# Designing a minibinder against an Absicoccus phage protein

The target is a phage protein from Absicoccus.

Target sequence: MNTMQLEINGKEYTFKASIAFMRDLNKKVKEKANDRDVDVGMIYSLAGVIDRDIEALIDVLYAMNINFTPRIKKETLESYIEDCEDIDGLFDEVTDFLSKANVSKAKMKQLMDAIKKNQKGTK

Starting binder sequence: HFSEEEKKEIEFYIELGKEGLEELLGQVDSSDEEKKKELEELFDSFKDNALKNGRPLRLYLTFMVLATDVANQ

In silico complex, binder last:
């Protein structure tokens, strides 16, 4: 549960929802409300994974690999995702992992609760 | 810019976000004008962004989490 692995082009890469991962995602989205910028980028990326947004999946996986060796090149990750046979399975795996990780599980729960509120209104 | 189906989805999530805003405004101290203004500004930013760029579910989820955090401060 502390890490997940993906085999990409014959190499095994390690991923973790670390504090470095959180900081990286929050750096990518600035210029929001002042003190609220700290969490905005991570929340936006997590919401994107839930929404099956390819760019969000790339950003999350790339940030999760940031302190691990081998370090994946962004172009390699992009190619892997483009050619992935079971992209929905990959989204599910990443979503499940983020839902259990200490850094992201509270925000994942909040995002899922917002989805449940949406479903209550439609059914 | 957007297909009819995309426009309907955008409007659906804007309406859902408006309902969330109204619920959160009802939970905030009626005298706390600054917090109410922050919540309204978050919603307006969400609405404008969704209308311009799409991705209404992603933006709705982001708005709801941020707005809930503001309401609970």
């Amino acid at each position: 549960m502390n890490t997940m692995q993906l085999e990409i082009n014959g190499k095994e890469y390690t991923f973790k929802a670390s504090i470095a991962f959180m900081r990286d995602l929050n750096k990518k989205v600035k210029e929001k409300a002042n003190d609220r910028d700290v969490d905005v980028g991570m929340i936006y990326s997590l919401a994107g994974v839930i929404d099956r947004d390819i760019e969000a999946l790339i950003d999350v996986l790339y940030a999760m690999n940031i302190n691990f060796t081998p370090r994946i090149k962004k172009e390699t990750l992009e190619s892997y995702i483009e050619d992935c046979e079971d992209i929905d399975g990959l989204f599910d795996e990443v979503t499940d992992f983020l839902s259990k990780a200490n850094v992201s599980k509270a925000k994942m729960k909040q995002l899922m609760d917002a989805i449940k509120k949406n479903q209550k209104g439609t059914k | 810019h957007f297909s009819e189906e995309e426009k309907k989805e955008i409007e659906f999530y804007i309406e859902l976000g408006k309902e969330g805003l109204e619920e959160l405004l009802g939970q905030v101290d009626s005298s706390d004008e600054e917090k109410k203004k922050e919540l309204e500004e978050l919603f307006d930013s969400f609405k404008d962004n969704a209308l311009k760029n799409g991705r209404p579910l992603r933006l709705y989820l982001t708005f709801m989490v941020l707005a809930t955090d503001v309401a609970n401060q």

All structures and binding effects described here are predicted by computation, not measured.

## Step 1

The binder takes three swaps: R to M at position 58, L to F at 61 and D to F at 69. The predicted effect is negative. All lie on helix 3, and the nonpolar M58 and F69 give up salt bridges to target D53 and K107. F61 trades target A47 and I50 for L111, and the binder shifts. The starting design remains the parent, on which the next swaps are made.

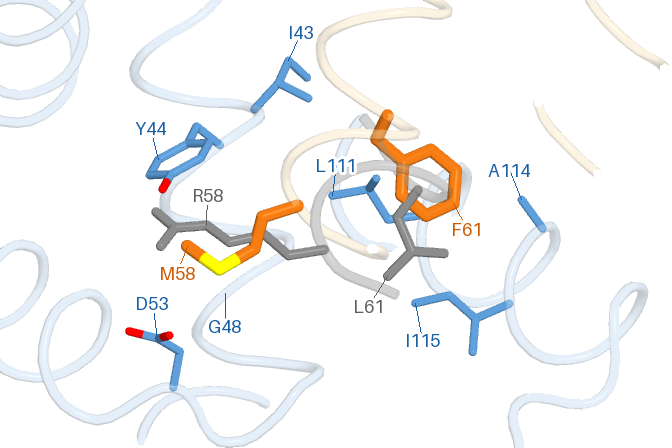
R to M at 58 and L to F at 61 (old side chains gray, new orange), with target Y44, D53, L111 and I115 in blue. Only one of the repeated predictions is pictured each time, with dashes for its possible hydrogen bonds; the description keeps to bonds found in a majority of the models.

## Step 2

Helix 3 changes L to F at position 59, L to V at 61 and L to I at 66, which the calculation strongly disfavors. The parent's L61 rests against target A47, I50, A114 and I115, and its L66 against target V40. No reliable placement emerges for the variant, so a poor fit of the beta-branched replacements is only a guess.

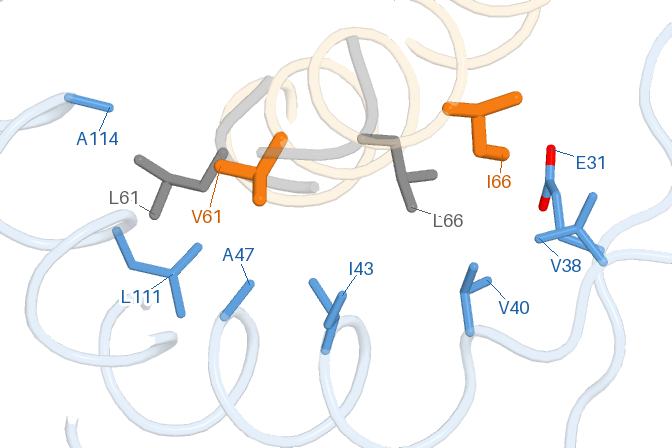
L to V at 61 and L to I at 66, with target V40, I43, A47 and A114.

## Step 3

Swapping E to I at position 38, L to K at 66 and D to A at 69 is predicted to impair binding greatly. Positions 38 and 69 lose their salt bridges to target R36 and K107, while K66 only grazes target V40, which leucine covered. These losses may add up.

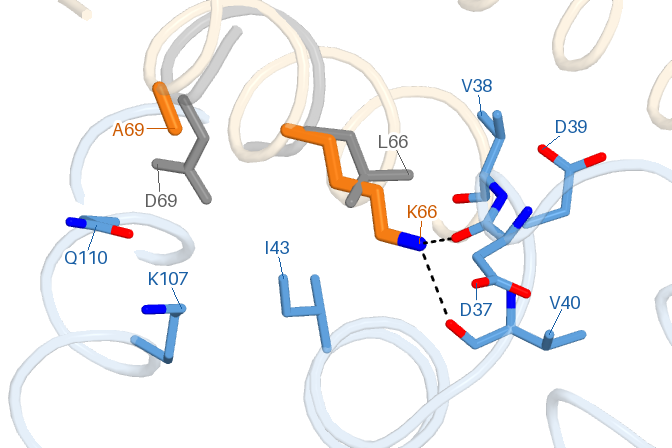
L to K at 66 and D to A at 69, near target V40, K107 and Q110.

## Step 4

With F to M at position 12, L to I at 16 and L to R at 66, predicted binding is essentially unchanged. On helix 1, M12 loses target T122 while I16 keeps target N118. R66 still lies against target V40 and adds a salt bridge to target D37, perhaps offsetting the one lost between binder E38 and target R36. The parent stays.

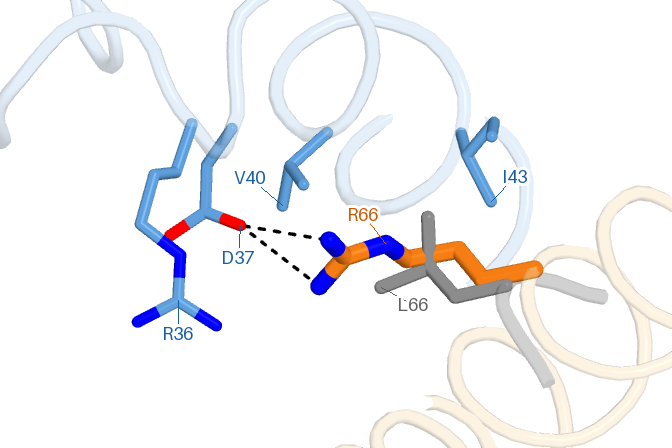
L to R at 66, beside target R36, D37 and V40.

## Step 5

Next come Y to M at position 13, E to I at 38 and R to S at 58, and the predicted effect is negative. M13 drops a hydrogen bond to target N118, and I38 cannot pair with the charge on target R36. S58 hydrogen-bonds to target D51 but lacks arginine's reach to D53.

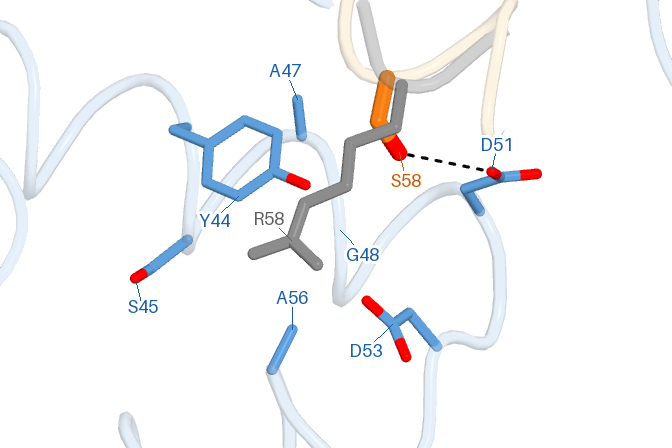
R to S at 58, among target Y44, A47, D51 and D53.

## Step 6

Together, L to Y at position 42, R to K at 55 and L to F at 57 are predicted to improve binding. On helix 2, Y42 meets target A33 where leucine had no lasting contact, and binder E41 and S45 gain hydrogen bonds to the target's N34 backbone and E31. Loop residue K55 preserves the salt bridge to target D53, and F57 adds target I115 to its contact with D51. The larger aromatic side chains plausibly broaden the interface. This design becomes the parent.

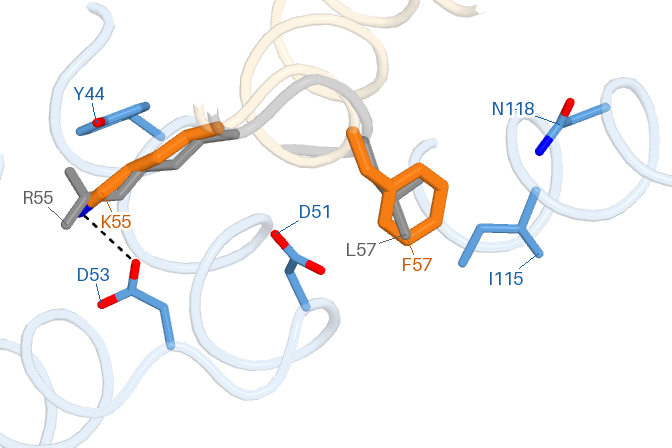
L to F at 57 and R to K at 55, with target D51, D53 and I115.

## Step 7

The swaps Y to I at position 42, R to H at 58 and T to M at 62 are heavily disfavored by the calculation. They replace residues that touch target A33, D53 and I43, respectively. The modelled complex is too uncertain to show which change matters.

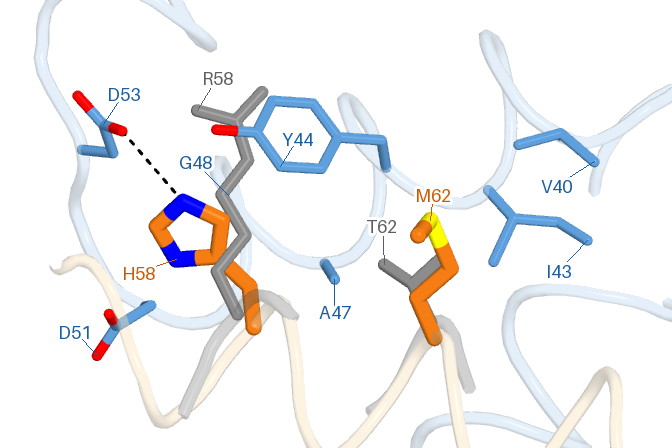
R to H at 58 and T to M at 62, with target I43, Y44, D51 and D53.

## Step 8

For E to M at position 23, S to K at 45 and L to H at 66, the predicted effect is strongly negative. M23 touches target K117 without glutamate's salt bridge, K45 loses the hydrogen bond to target E31, and H66 leaves target E31 and V40. Binder E41 and Y42 also lose contacts, suggesting that helix 2 loosens from the target's strand.

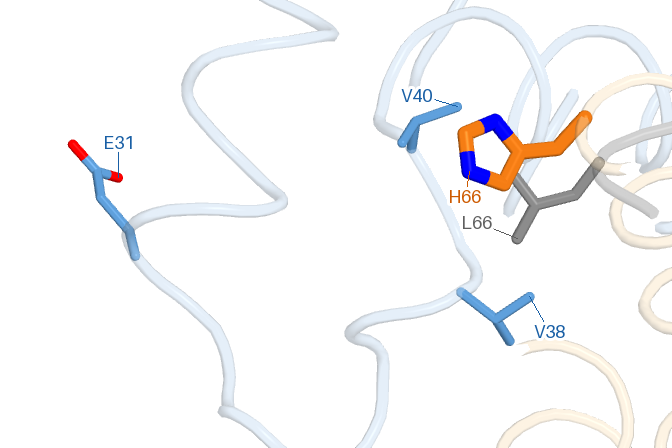
L to H at 66, near target E31, V38 and V40.

## Step 9

This step makes N to K at position 49, R to Q at 58 and T to V at 62, and the calculation favors it. Where N49 had no stable partner, the longer, positive K49 forms a salt bridge with target E31 and a hydrogen bond with target Y44. Q58 gives up arginine's salt bridge, but its amide hydrogen-bonds to both target D51 and D53. V62, similar to threonine in shape but nonpolar, stays against target I43 and Y44. All three pass into the new parent, their separate contributions unknown.

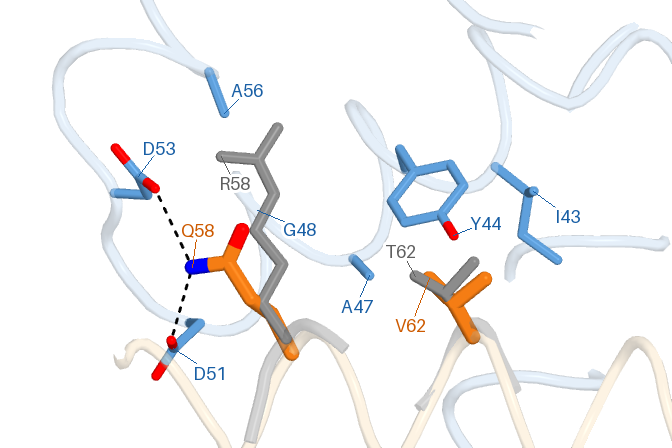
R to Q at 58 and T to V at 62, with target I43, Y44, D51 and D53.

## Step 10

Changing E to L at position 38, V to I at 62 and M to Y at 64 is predicted to impair binding. I62 additionally reaches target A47, and Y64 settles against target A114 and K117, which methionine only brushed. L38, however, loses target A33 and the salt bridge to R36, which may outweigh the extra packing.

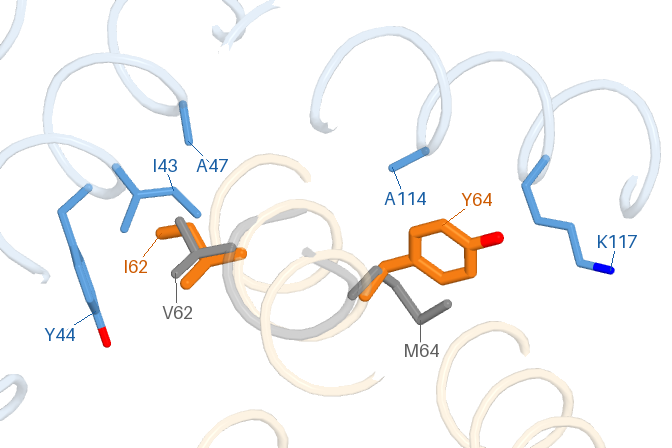
V to I at 62 and M to Y at 64, with target I43, A47, A114 and K117.

## Step 11

Here S to Y at position 45, Q to H at 58 and Y to T at 60 have a large negative predicted effect. The parent's S45 and Q58 hydrogen-bond to target E31, D51 and D53, while its Y60 only skims the target. The variant cannot be placed with confidence, leaving the cause unresolved.

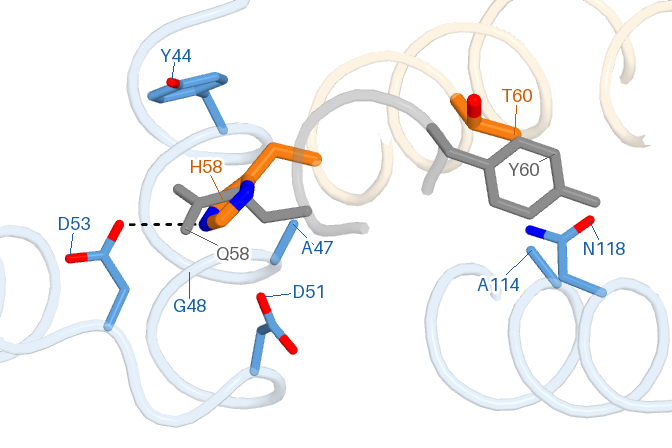
Q to H at 58 and Y to T at 60, with target D51, D53, A114 and N118.

## Step 12

The swaps are F to E at position 12, K to H at 37 and D to H at 69, and the predicted effect is about neutral. E12 loses target T122, H37 a faint touch on target N34, and H69 the polar links to target K107 and Q110. These contacts seem dispensable, although a new hydrogen bond from binder E38 to target N34 may compensate. The parent is kept.

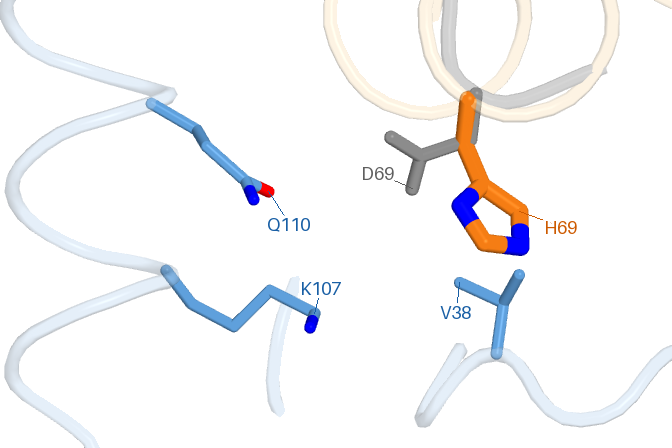
D to H at 69, beside target V38, K107 and Q110.

## Step 13

Combining Y to M at position 13, E to I at 41 and K to N at 55 is predicted to impair binding severely. Position 13 remains marginal. I41 has no polar side chain to bond with the backbone of target N34, and neutral N55 forfeits the salt bridge to target D53. Either loss could be responsible.

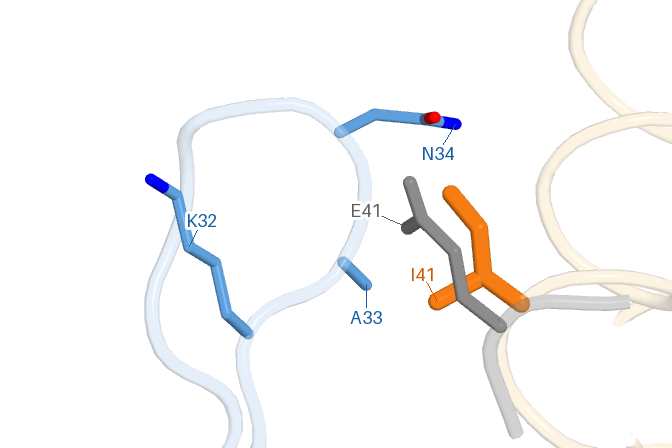
E to I at 41, next to target K32, A33 and N34.

## Step 14

The set L to E at position 16, E to S at 34 and Q to H at 58 is strongly disfavored by the calculation. E16 retains little of leucine's contact with target N118, and S34 keeps its backbone hydrogen bond to target N34 but not the packing. H58 still bonds to target D51 yet loses D53, a possible reason why every design with this histidine fares badly.

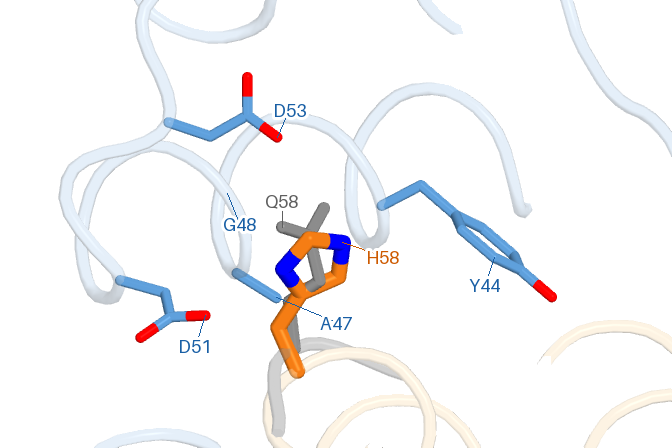
Q to H at 58, among target A47, G48, D51 and D53.

## Step 15

After K to L at position 37, Q to D at 58 and V to L at 65, the predicted effect is sharply negative. With no dependable model of the complex, explanations are tentative. D58 may be repelled by target D51 and D53, and L65 may crowd valine's site against target I43, Q110 and L111.

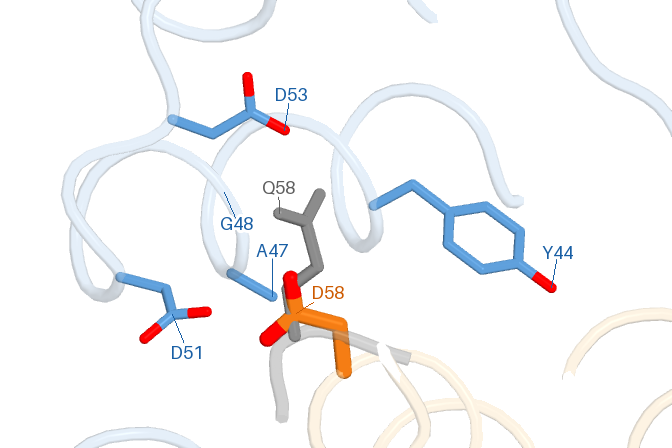
Q to D at 58, with target Y44, D51 and D53.

## Step 16

Swapping Y to N at position 13, E to Q at 41 and Q to L at 58 is predicted to impair binding greatly. N13 gains a hydrogen bond to target N118, and Q41 keeps the one to target N34. L58 touches the same residues as glutamine but cannot hydrogen-bond to target D51 and D53. Covering these carboxylates without offering a partner is the likeliest cost.

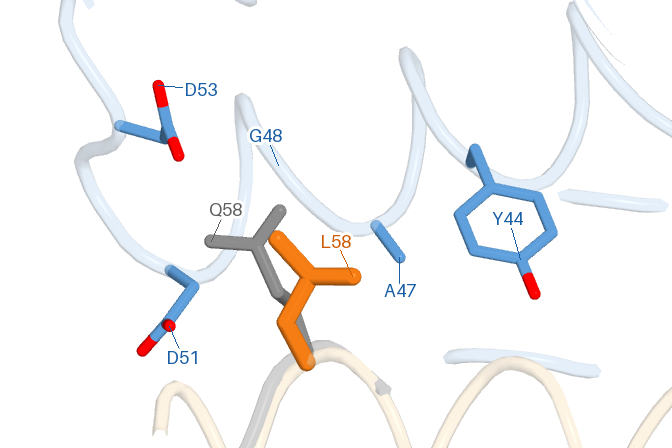
Q to L at 58, among target A47, G48, D51 and D53.

## What the target wants from a binder

The best design is the parent from step 9, predicted to bind far better than the start. It carries Y42, K55 and F57 from step 6, plus K49, Q58 and V62.

Final binder sequence: HFSEEEKKEIEFYIELGKEGLEELLGQVDSSDEEKKKELEEYFDSFKDKALKNGKPFQLYLVFMVLATDVANQ

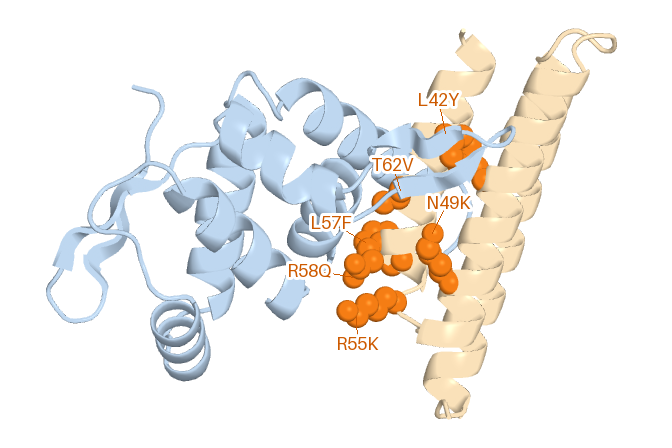
The final complex, with the target pale blue, the binder pale orange and side chains that differ from the start as orange spheres.

Because swaps always come in groups, preferences at single positions are inferences. The predictions favor a nonpolar face on binder helix 3, with F57, L59, L61, V62 and V65 covering target I43, Y44, L111, A114 and I115. At target D51 and D53 they favor a positive residue at binder position 55 and, at 58, a hydrogen-bond donor that reaches D53, as glutamine and arginine do. Position 66 appears to need contact with target V40, which leucine and arginine both supply.

Along the target's E31 to R36 stretch, the predictions favor an aromatic at binder position 42, flanked by the polar partners E38, E41, S45 and K49. Binder positions 12 and 69 look more tolerant.

The calculation disfavors designs with histidine, serine, aspartate or nonpolar residues at binder position 58, and those that trade polar partners at 38 or 41 for hydrophobic side chains.